Substitutions in a minibinder against a malic enzyme N-terminal domain

The target is a bacterial malic enzyme N-terminal domain-containing protein.

Target sequence: MSINKSEVFEYHSHKRPGKIEVVASKPLETQRHLSLAYSPGVAEVVTAIAEDNATAYSYTAKANLVAVISNGTAILGLGNLGALASKAVMEGKGVLFKQFADIDVFDIEVDTEDTEKLIEVVQAISPTFGGINLEDINHQNVSRLNSA

Starting minibinder sequence: QDFEKNVHIFEKDGKLYIEILGFQAIFGKDSVTANEENVDKIEDPDLRMLAEEILDLANFFKEFRQ

Backbone model:
């Protein structure tokens, strides 16, 4: 590889740490925008979703948001270095999703090697996402997670 | 191998292409194609790994957009 450490570290740290950022998708420049985005307008959306959960796909980012989930036990080329260390790789996978498929990603690093706890976490946070993608988890745990 | 020489990313007719030696994936708004059979032919392990990741993304895209 013709790329040195200095170039890699500069890429990941300048001007803003990491490879992903969060940007609001709607205007928020006026009092009317605030009234629509938050109180009192947002109550109409909350009520609609409570009445018919499928409308979350019309009114929230859930429709295009994927969780890329890892516990760092099978980090690409490096093995088990733990959940936090995997974040840089998981951000990279999220960038590929966005660049090539226009899919929004939150990478979720879960700090446990306990399969049952990992399943519980994934299930508990699933309402946030329209899809779940399991990455860099050893094959034994992946089979159980996909069936849950 | 040199990534710049062997990896090509470009837009054509509103679709996004990535080519890694003989492997190709084409991402449209609601569709994707990839020649999965060519991934195993890549000798360079880093380029093969990238092609595998793009193929996995292509397969996820098909399910997610369904």
């Amino acid at each position: 590889m013709s790329i040195n450490k200095s170039e890699v570290f500069e890429y990941h740290s300048h001007k803003r740490p990491g490879k992903i950022e969060v940007v609001a998708s709607k205007p928020l420049e006026t009092q009317r925008h605030l009234s629509l985005a938050y109180s009192p307008g947002v109550a109409e959306v909350v009520t609609a979703i409570a009445e018919d959960n499928a409308t979350a796909y019309s009114y929230t980012a859930k429709a295009n948001l994927v969780a890329v989930i890892s516990n760092g036990t099978a980090i690409l080329g490096l093995g088990n270095l733990g959940a936090l260390a995997s974040k840089a790789v998981m951000e990279g996978k999220g960038v590929l999703f966005k660049q090539f498929a226009d899919i929004d990603v939150f990478d979720i690093e879960v700090d446990t090697e306990d399969t049952e706890k990992l399943i519980e976490v994934v299930q508990a946070i699933s309402p946030t996402f329209g899809g779940i993608n399991l990455e860099d988890i050893n094959h034994q745990n992946v089979s159980r997670l996909n069936s849950a | 191998q040199d990534f710049e020489k062997n990896v090509h990313i470009f837009e054509k007719d509103g679709k996004l292409y990535i080519e890694i030696l003989g492997f190709q994936a084409i991402f449209g708004k609601d569709s994707v194609t990839a020649n999965e059979e060519n991934v195993d032919k890549i000798e360079d392990p880093d380029l093969r790994m990238l092609a595998e990741e793009i193929l996995d993304l292509a397969n996820f895209f098909k399910e997610f957009r369904q």

All structures and binding changes described here come from computation on predicted interfaces, and none is measured.

The first step is F27Y, in the binder's third strand, where Phe27 rests against target Phe100. Predicted affinity is essentially unchanged. Tyr27 keeps that contact and adds target Ala101, while binder Leu57 also gains Ala101 and, along with binder Ile54, loses target Leu96. These shifts may cancel. The starting design remains the incumbent, the best design so far and the basis for the next step.

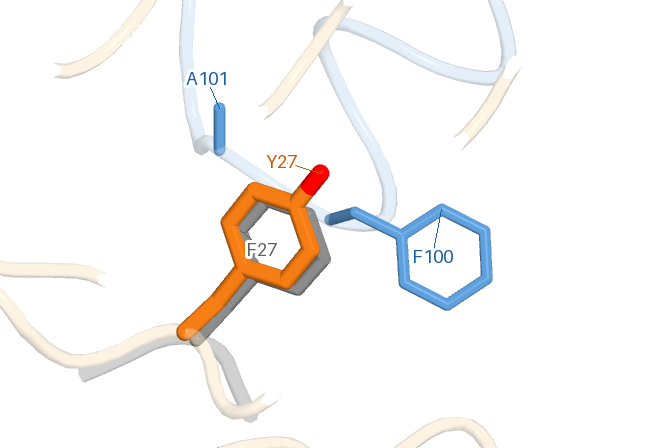
F27Y beside target Phe100 and Ala101, with the old side chain gray, the new one orange and target residues blue. The close-ups each come from a single predicted structure, whose polar contacts are dashed; the text goes by what most predictions agree on, which may be fewer bonds.

The next step combines I9V, F27Y and I54Y. All three original residues touch target Phe100, Ile9 and Phe27 from the binder's strands and Ile54 from its second helix, where it also meets target Leu96. Predicted affinity decreases sharply, and no reliable complex emerges. Reshaping several neighbors of Phe100 may spoil their fit around its ring, though no single substitution can be blamed.

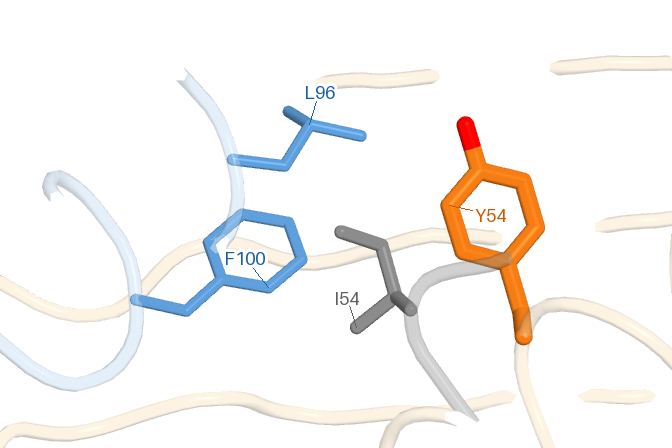
I54Y with target Leu96 and Phe100.

D46T, M49F and F64Y all alter the binder's second helix. Asp46 grazes target Met1, Met49 lies against target Leu76, and Phe64 sits among target Asn64, Val66, Ile103, Gly130 and Gly131. The variant underperforms in silico and is dropped. Its placement is uncertain, but one possible cost is burying a tyrosine hydroxyl in the close surroundings of binder position 64.

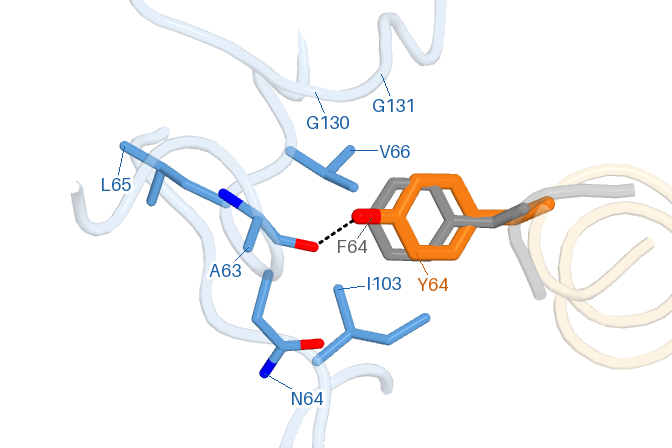
F64Y amid target residues including Asn64, Val66, Ile103, Gly130 and Gly131.

L57F enlarges a side chain in the same helix that contacts target Leu96 and Phe97. Predicted affinity is lower, so leucine stays. The model offers no dependable arrangement for this variant; plausibly, a rigid ring fits poorly in a space suited to a smaller aliphatic group.

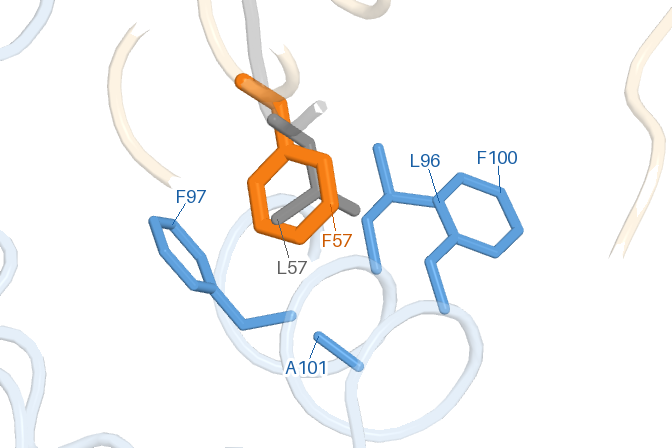
L57F with target Leu96, Phe97, Phe100 and Ala101.

In the binder's second strand, L16K replaces a leucine that leans on target Phe100. Predicted affinity increases, and the variant becomes the incumbent. Lys16 still touches the ring and also forms a hydrogen bond to the backbone of target Gln99. Lysine probably suits this site because its long hydrocarbon stem supplies packing while its terminal amine reaches a polar partner.

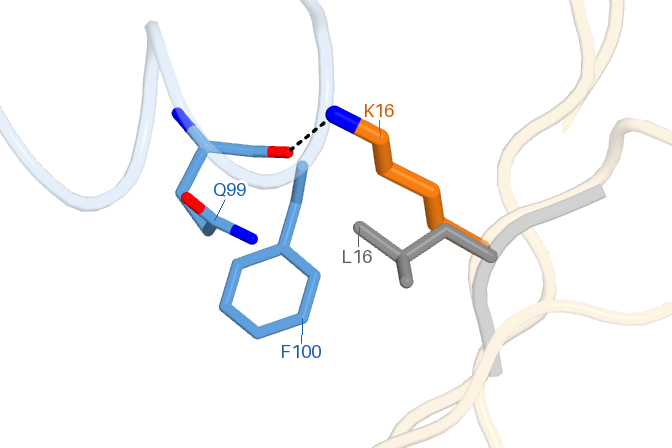
L16K with target Gln99 and Phe100.

F61V shrinks a residue of the binder's second helix that touches target Ala101. The substitution is predicted to stabilize the complex and is carried forward. Val61 meets both Ala101 and Ile103 of the target. Nearby, binder Leu57 takes over from Ile54 in packing against target Phe100, and binder Arg65 loses hydrogen bonds to target Asn64 and the Asp102 backbone. The smaller side chain may let the helix settle into a fit worth more than those bonds.

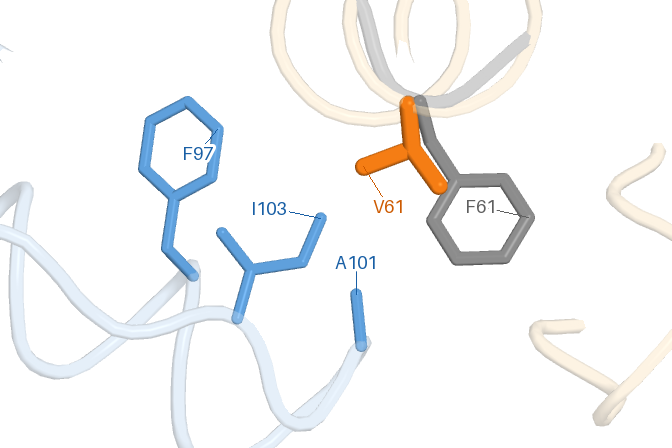
F61V with target Phe97, Ala101 and Ile103.

E53A removes a charge from the second helix, where binder Glu53 forms a salt bridge with target Lys93 and lies near the like-charged target Glu135. Predicted affinity is far lower, with no well-defined binding mode, and the incumbent stands. Alanine cannot pair with lysine, which suggests that the salt bridge outweighs any repulsion from Glu135.

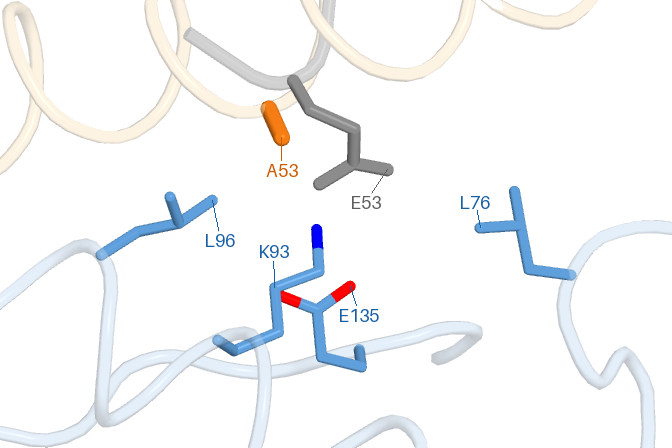
E53A with target Leu76, Lys93, Leu96 and Glu135.

F3D, K16Q and R65V come together. Binder Phe3, in a loop, touches target Met1; Lys16 engages target Gln99 and Phe100; and Arg65, at the end of the second helix, hydrogen-bonds to the backbone of target Ala101. The combination underperforms badly in silico. Asp3 and Val65 make no lasting contact, and Gln16 keeps only the packing on Phe100. Binder Ile54 regains Phe100, but Val61 loses target Ile103. The lost interactions may all contribute, in unknown shares.

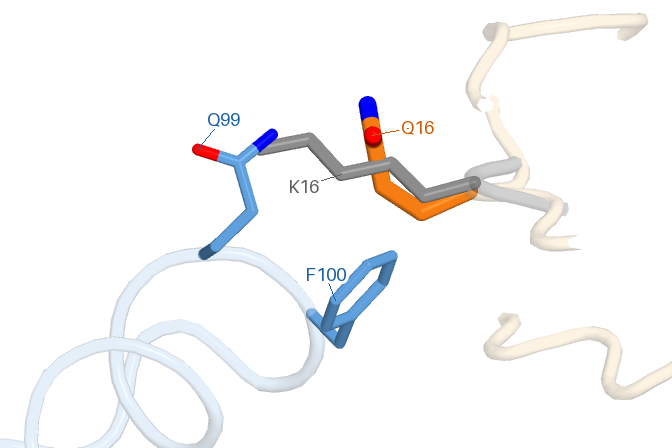
K16Q with target Gln99 and Phe100.

K29E reverses the charge of a binder loop residue that has no persistent contact with the target. A large decrease in predicted affinity follows, and the binder can no longer be placed reliably. The contacts do not explain this result, although longer-range electrostatics or a change in the binder's fold could be involved.

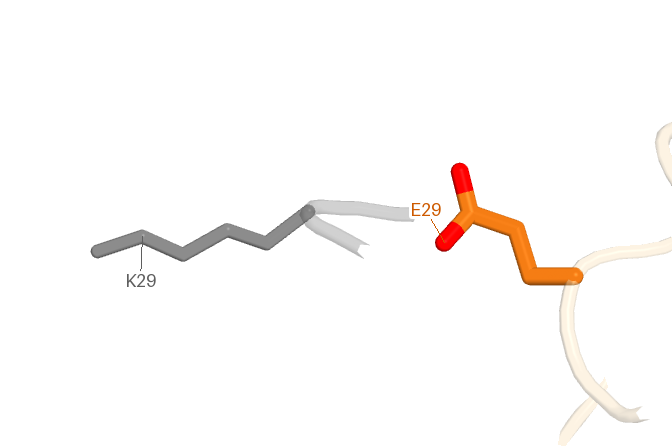
K29E, with the variant laid onto the earlier design's pose and no target residue close enough to draw.

Q1F puts an aromatic ring at the binder's N-terminus, where Gln1 has no regular partner on the target. Predicted affinity holds about level, and the substitution is not kept. Phe1 finds no partner either, so its added hydrophobic surface presumably goes unused.

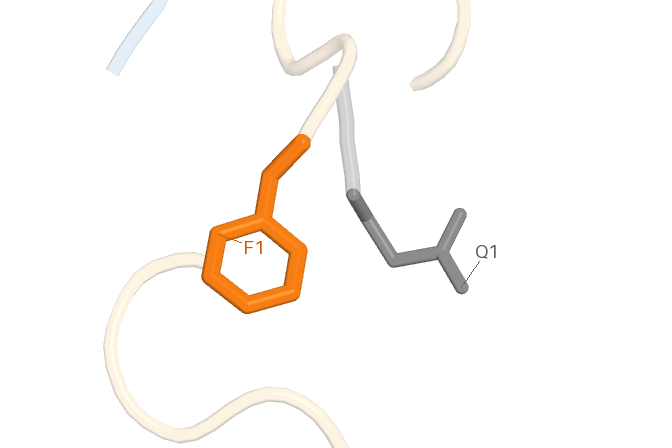
Q1F, with the old binder laid onto the new pose and no target residue close enough to draw.

E53Q exchanges the binder's partner for target Lys93 for a neutral amide of nearly the same shape. Predicted affinity decreases steeply, leaving no trustworthy pose. Because glutamine preserves length and can still form hydrogen bonds, the missing negative charge is the likeliest cause, as it was with alanine.

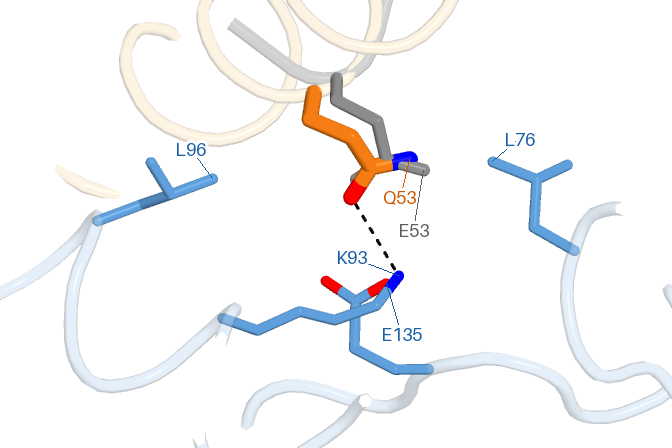
E53Q with target Leu76, Lys93, Leu96 and Glu135.

E53D shortens that same acidic side chain, which lies by target Lys93 and Glu135. The variant performs about as well as the incumbent in silico, and Glu53 is retained. Asp53 keeps the salt bridge and is no longer close to Glu135. Together, the substitutions at this position suggest that charge matters much more than exact reach.

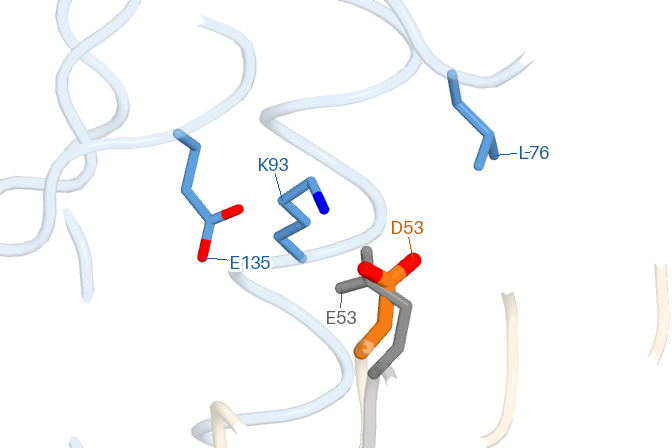
E53D with target Leu76, Lys93 and Glu135.

Y17H changes a residue in the binder's second strand that only brushes target Phe100. There is little change in predicted affinity, and tyrosine stays. His17 is just as peripheral. Side chains alternate between the faces of a strand, so position 17 probably points away from the ring that binder residues 16 and 18 contact.

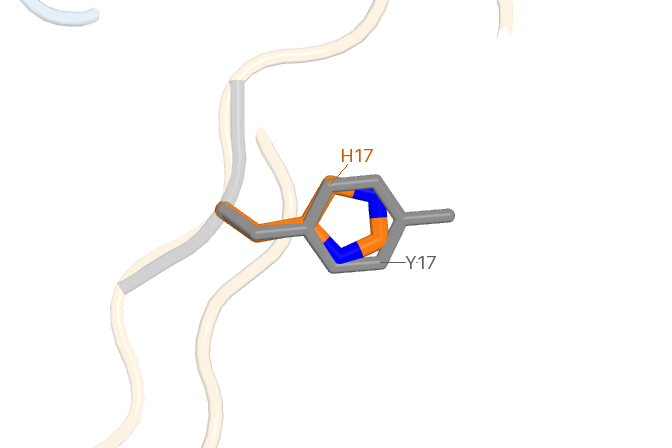
Y17H, with no target residue near enough to be shown.

F3L trades the binder loop's aromatic contact with target Met1 for an aliphatic side chain. It is predicted to destabilize the complex greatly, and the bound arrangement becomes uncertain. Methionine often packs well against aromatic rings, and leucine may lack the necessary breadth. That reading also fits the earlier combination containing F3D.

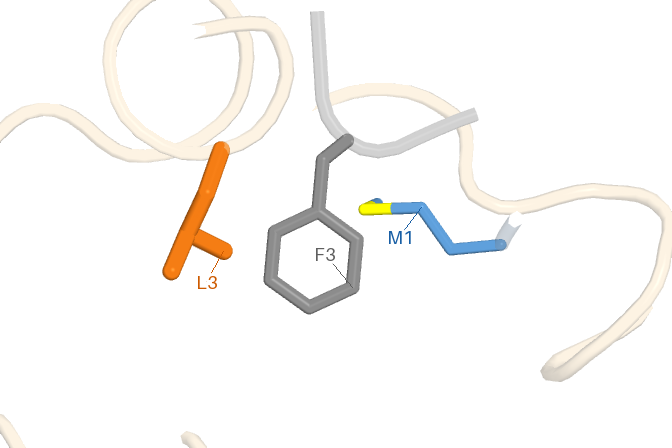
F3L near target Met1, with the variant laid onto the earlier design's pose.

N38Q, in the binder's first helix, is tried with L47F and I54F in the second. Asn38 and Leu47 make no consistent target contact, and Ile54 now only skims target Leu96 and Phe100. This variant outperforms the incumbent in silico and replaces it. Phe54 packs against both of those residues, while Phe47 and its neighbor Asp46 meet target Met1. Gln38 stays off the interface, and binder Leu57 gives up Phe100. The larger rings probably fill space left open before, though this step cannot apportion the credit.

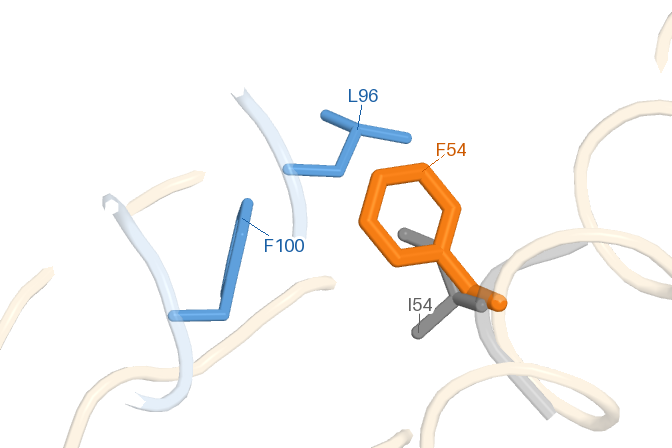
I54F with target Leu96 and Phe100.

D46E lengthens the acidic residue in the binder's second helix that now rests on target Met1. Predicted affinity is much the same, so the incumbent is unchanged. Glu46 has no stable contact, and binder Phe47 also loses Met1. This hints that the contacts from positions 46 and 47 contribute little.

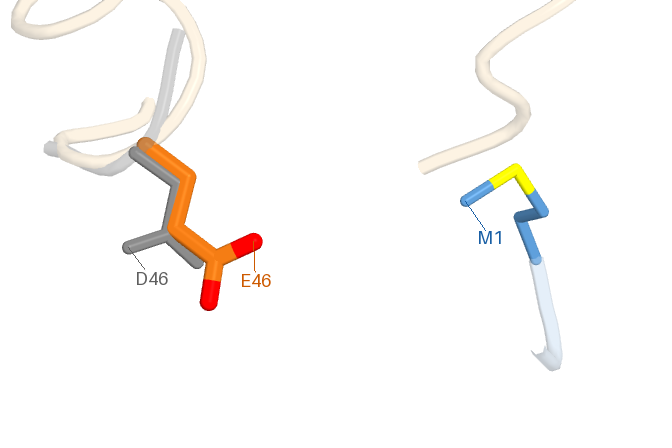
D46E with target Met1.

F54V places a small branched side chain where binder Phe54 meets target Leu96 and Phe100. Predicted affinity is lower, and phenylalanine is kept. Val54 no longer holds contact with the target, and the return of binder Leu57 to Phe100 apparently does not compensate. The result supports a role for packing at position 54, although valine's weak helix preference may also matter. Bulk is no guarantee, since tyrosine here was part of a combination that fared far worse.

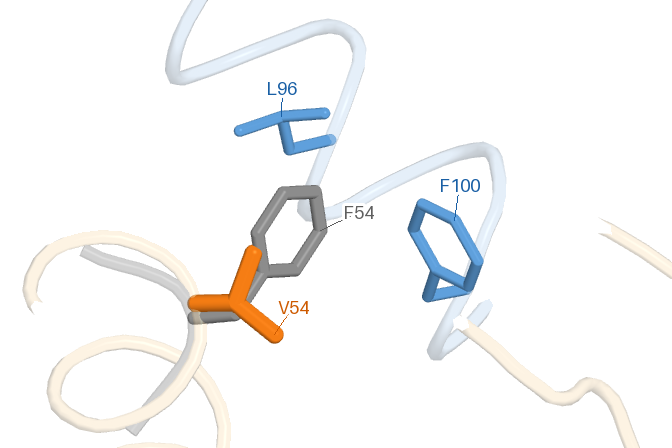
F54V with target Leu96 and Phe100.

F60I replaces a ring on the binder's second helix that spans target Val66, Phe97, Gly131, Ile132 and Asn133. Predicted affinity decreases, and the variant is set aside. Ile60 retains only Phe97 and Asn133, probably because it is too short to cover the target's strands as the ring does.

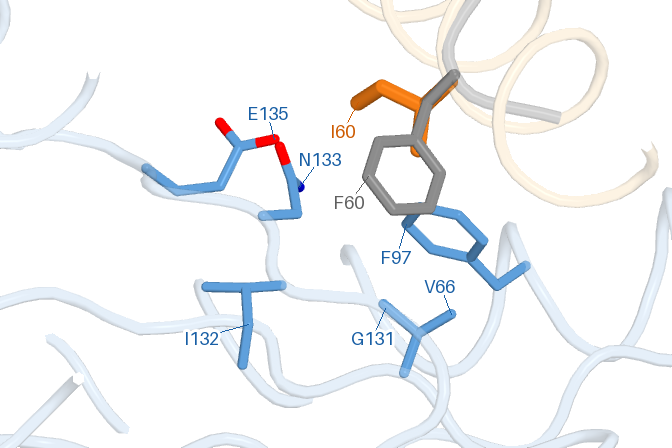
F60I with target Val66, Phe97, Gly131, Ile132, Asn133 and Glu135.

The best design overall carries L16K, N38Q, L47F, I54F and F61V. Its predicted affinity is far higher than that of the starting design, and its interface is modelled with confidence.

Final sequence: QDFEKNVHIFEKDGKKYIEILGFQAIFGKDSVTANEEQVDKIEDPDFRMLAEEFLDLANFVKEFRQ

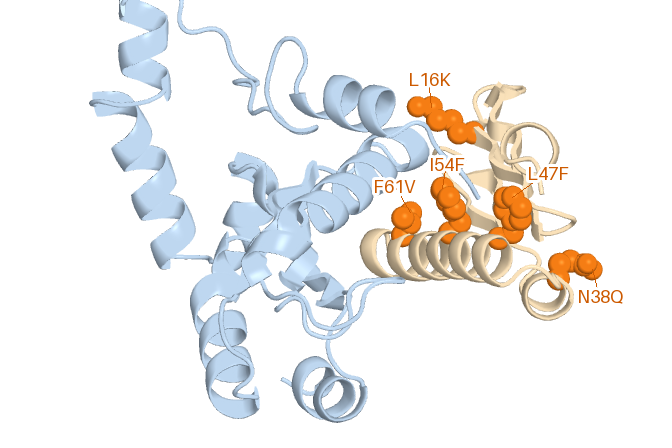
The whole final complex, with the target pale blue, the binder pale orange and side chains that differ from the start as orange spheres.

Against this target, the predictions favor a binder helix with a hydrophobic face sized position by position. Binder Phe54 covers target Leu96 and Phe100, Leu57 meets target Leu96 and Phe97, and a compact Val61 fits by target Phe97, Ala101 and Ile103. The rings of binder Phe60 and Phe64 reach target Val66 and the stretch from Gly130 to Asn133. From the binder's strands, Ile9, Lys16, Ile18 and Phe27 gather around target Phe100, with the lysine adding a hydrogen bond to the backbone of target Gln99.

The predictions also favor an acid of either length at binder position 53, facing target Lys93, and phenylalanine at position 3, beside target Met1. Binder positions 1, 17, 27 and 46 tolerate the single substitutions tried. The changes to avoid, on this computed evidence, are neutralizing position 53, replacing the rings at 3, 54 or 60 with smaller aliphatic groups, placing phenylalanine at 57 or 61, and reversing the charge of Lys29, even though it makes no steady contact with the target.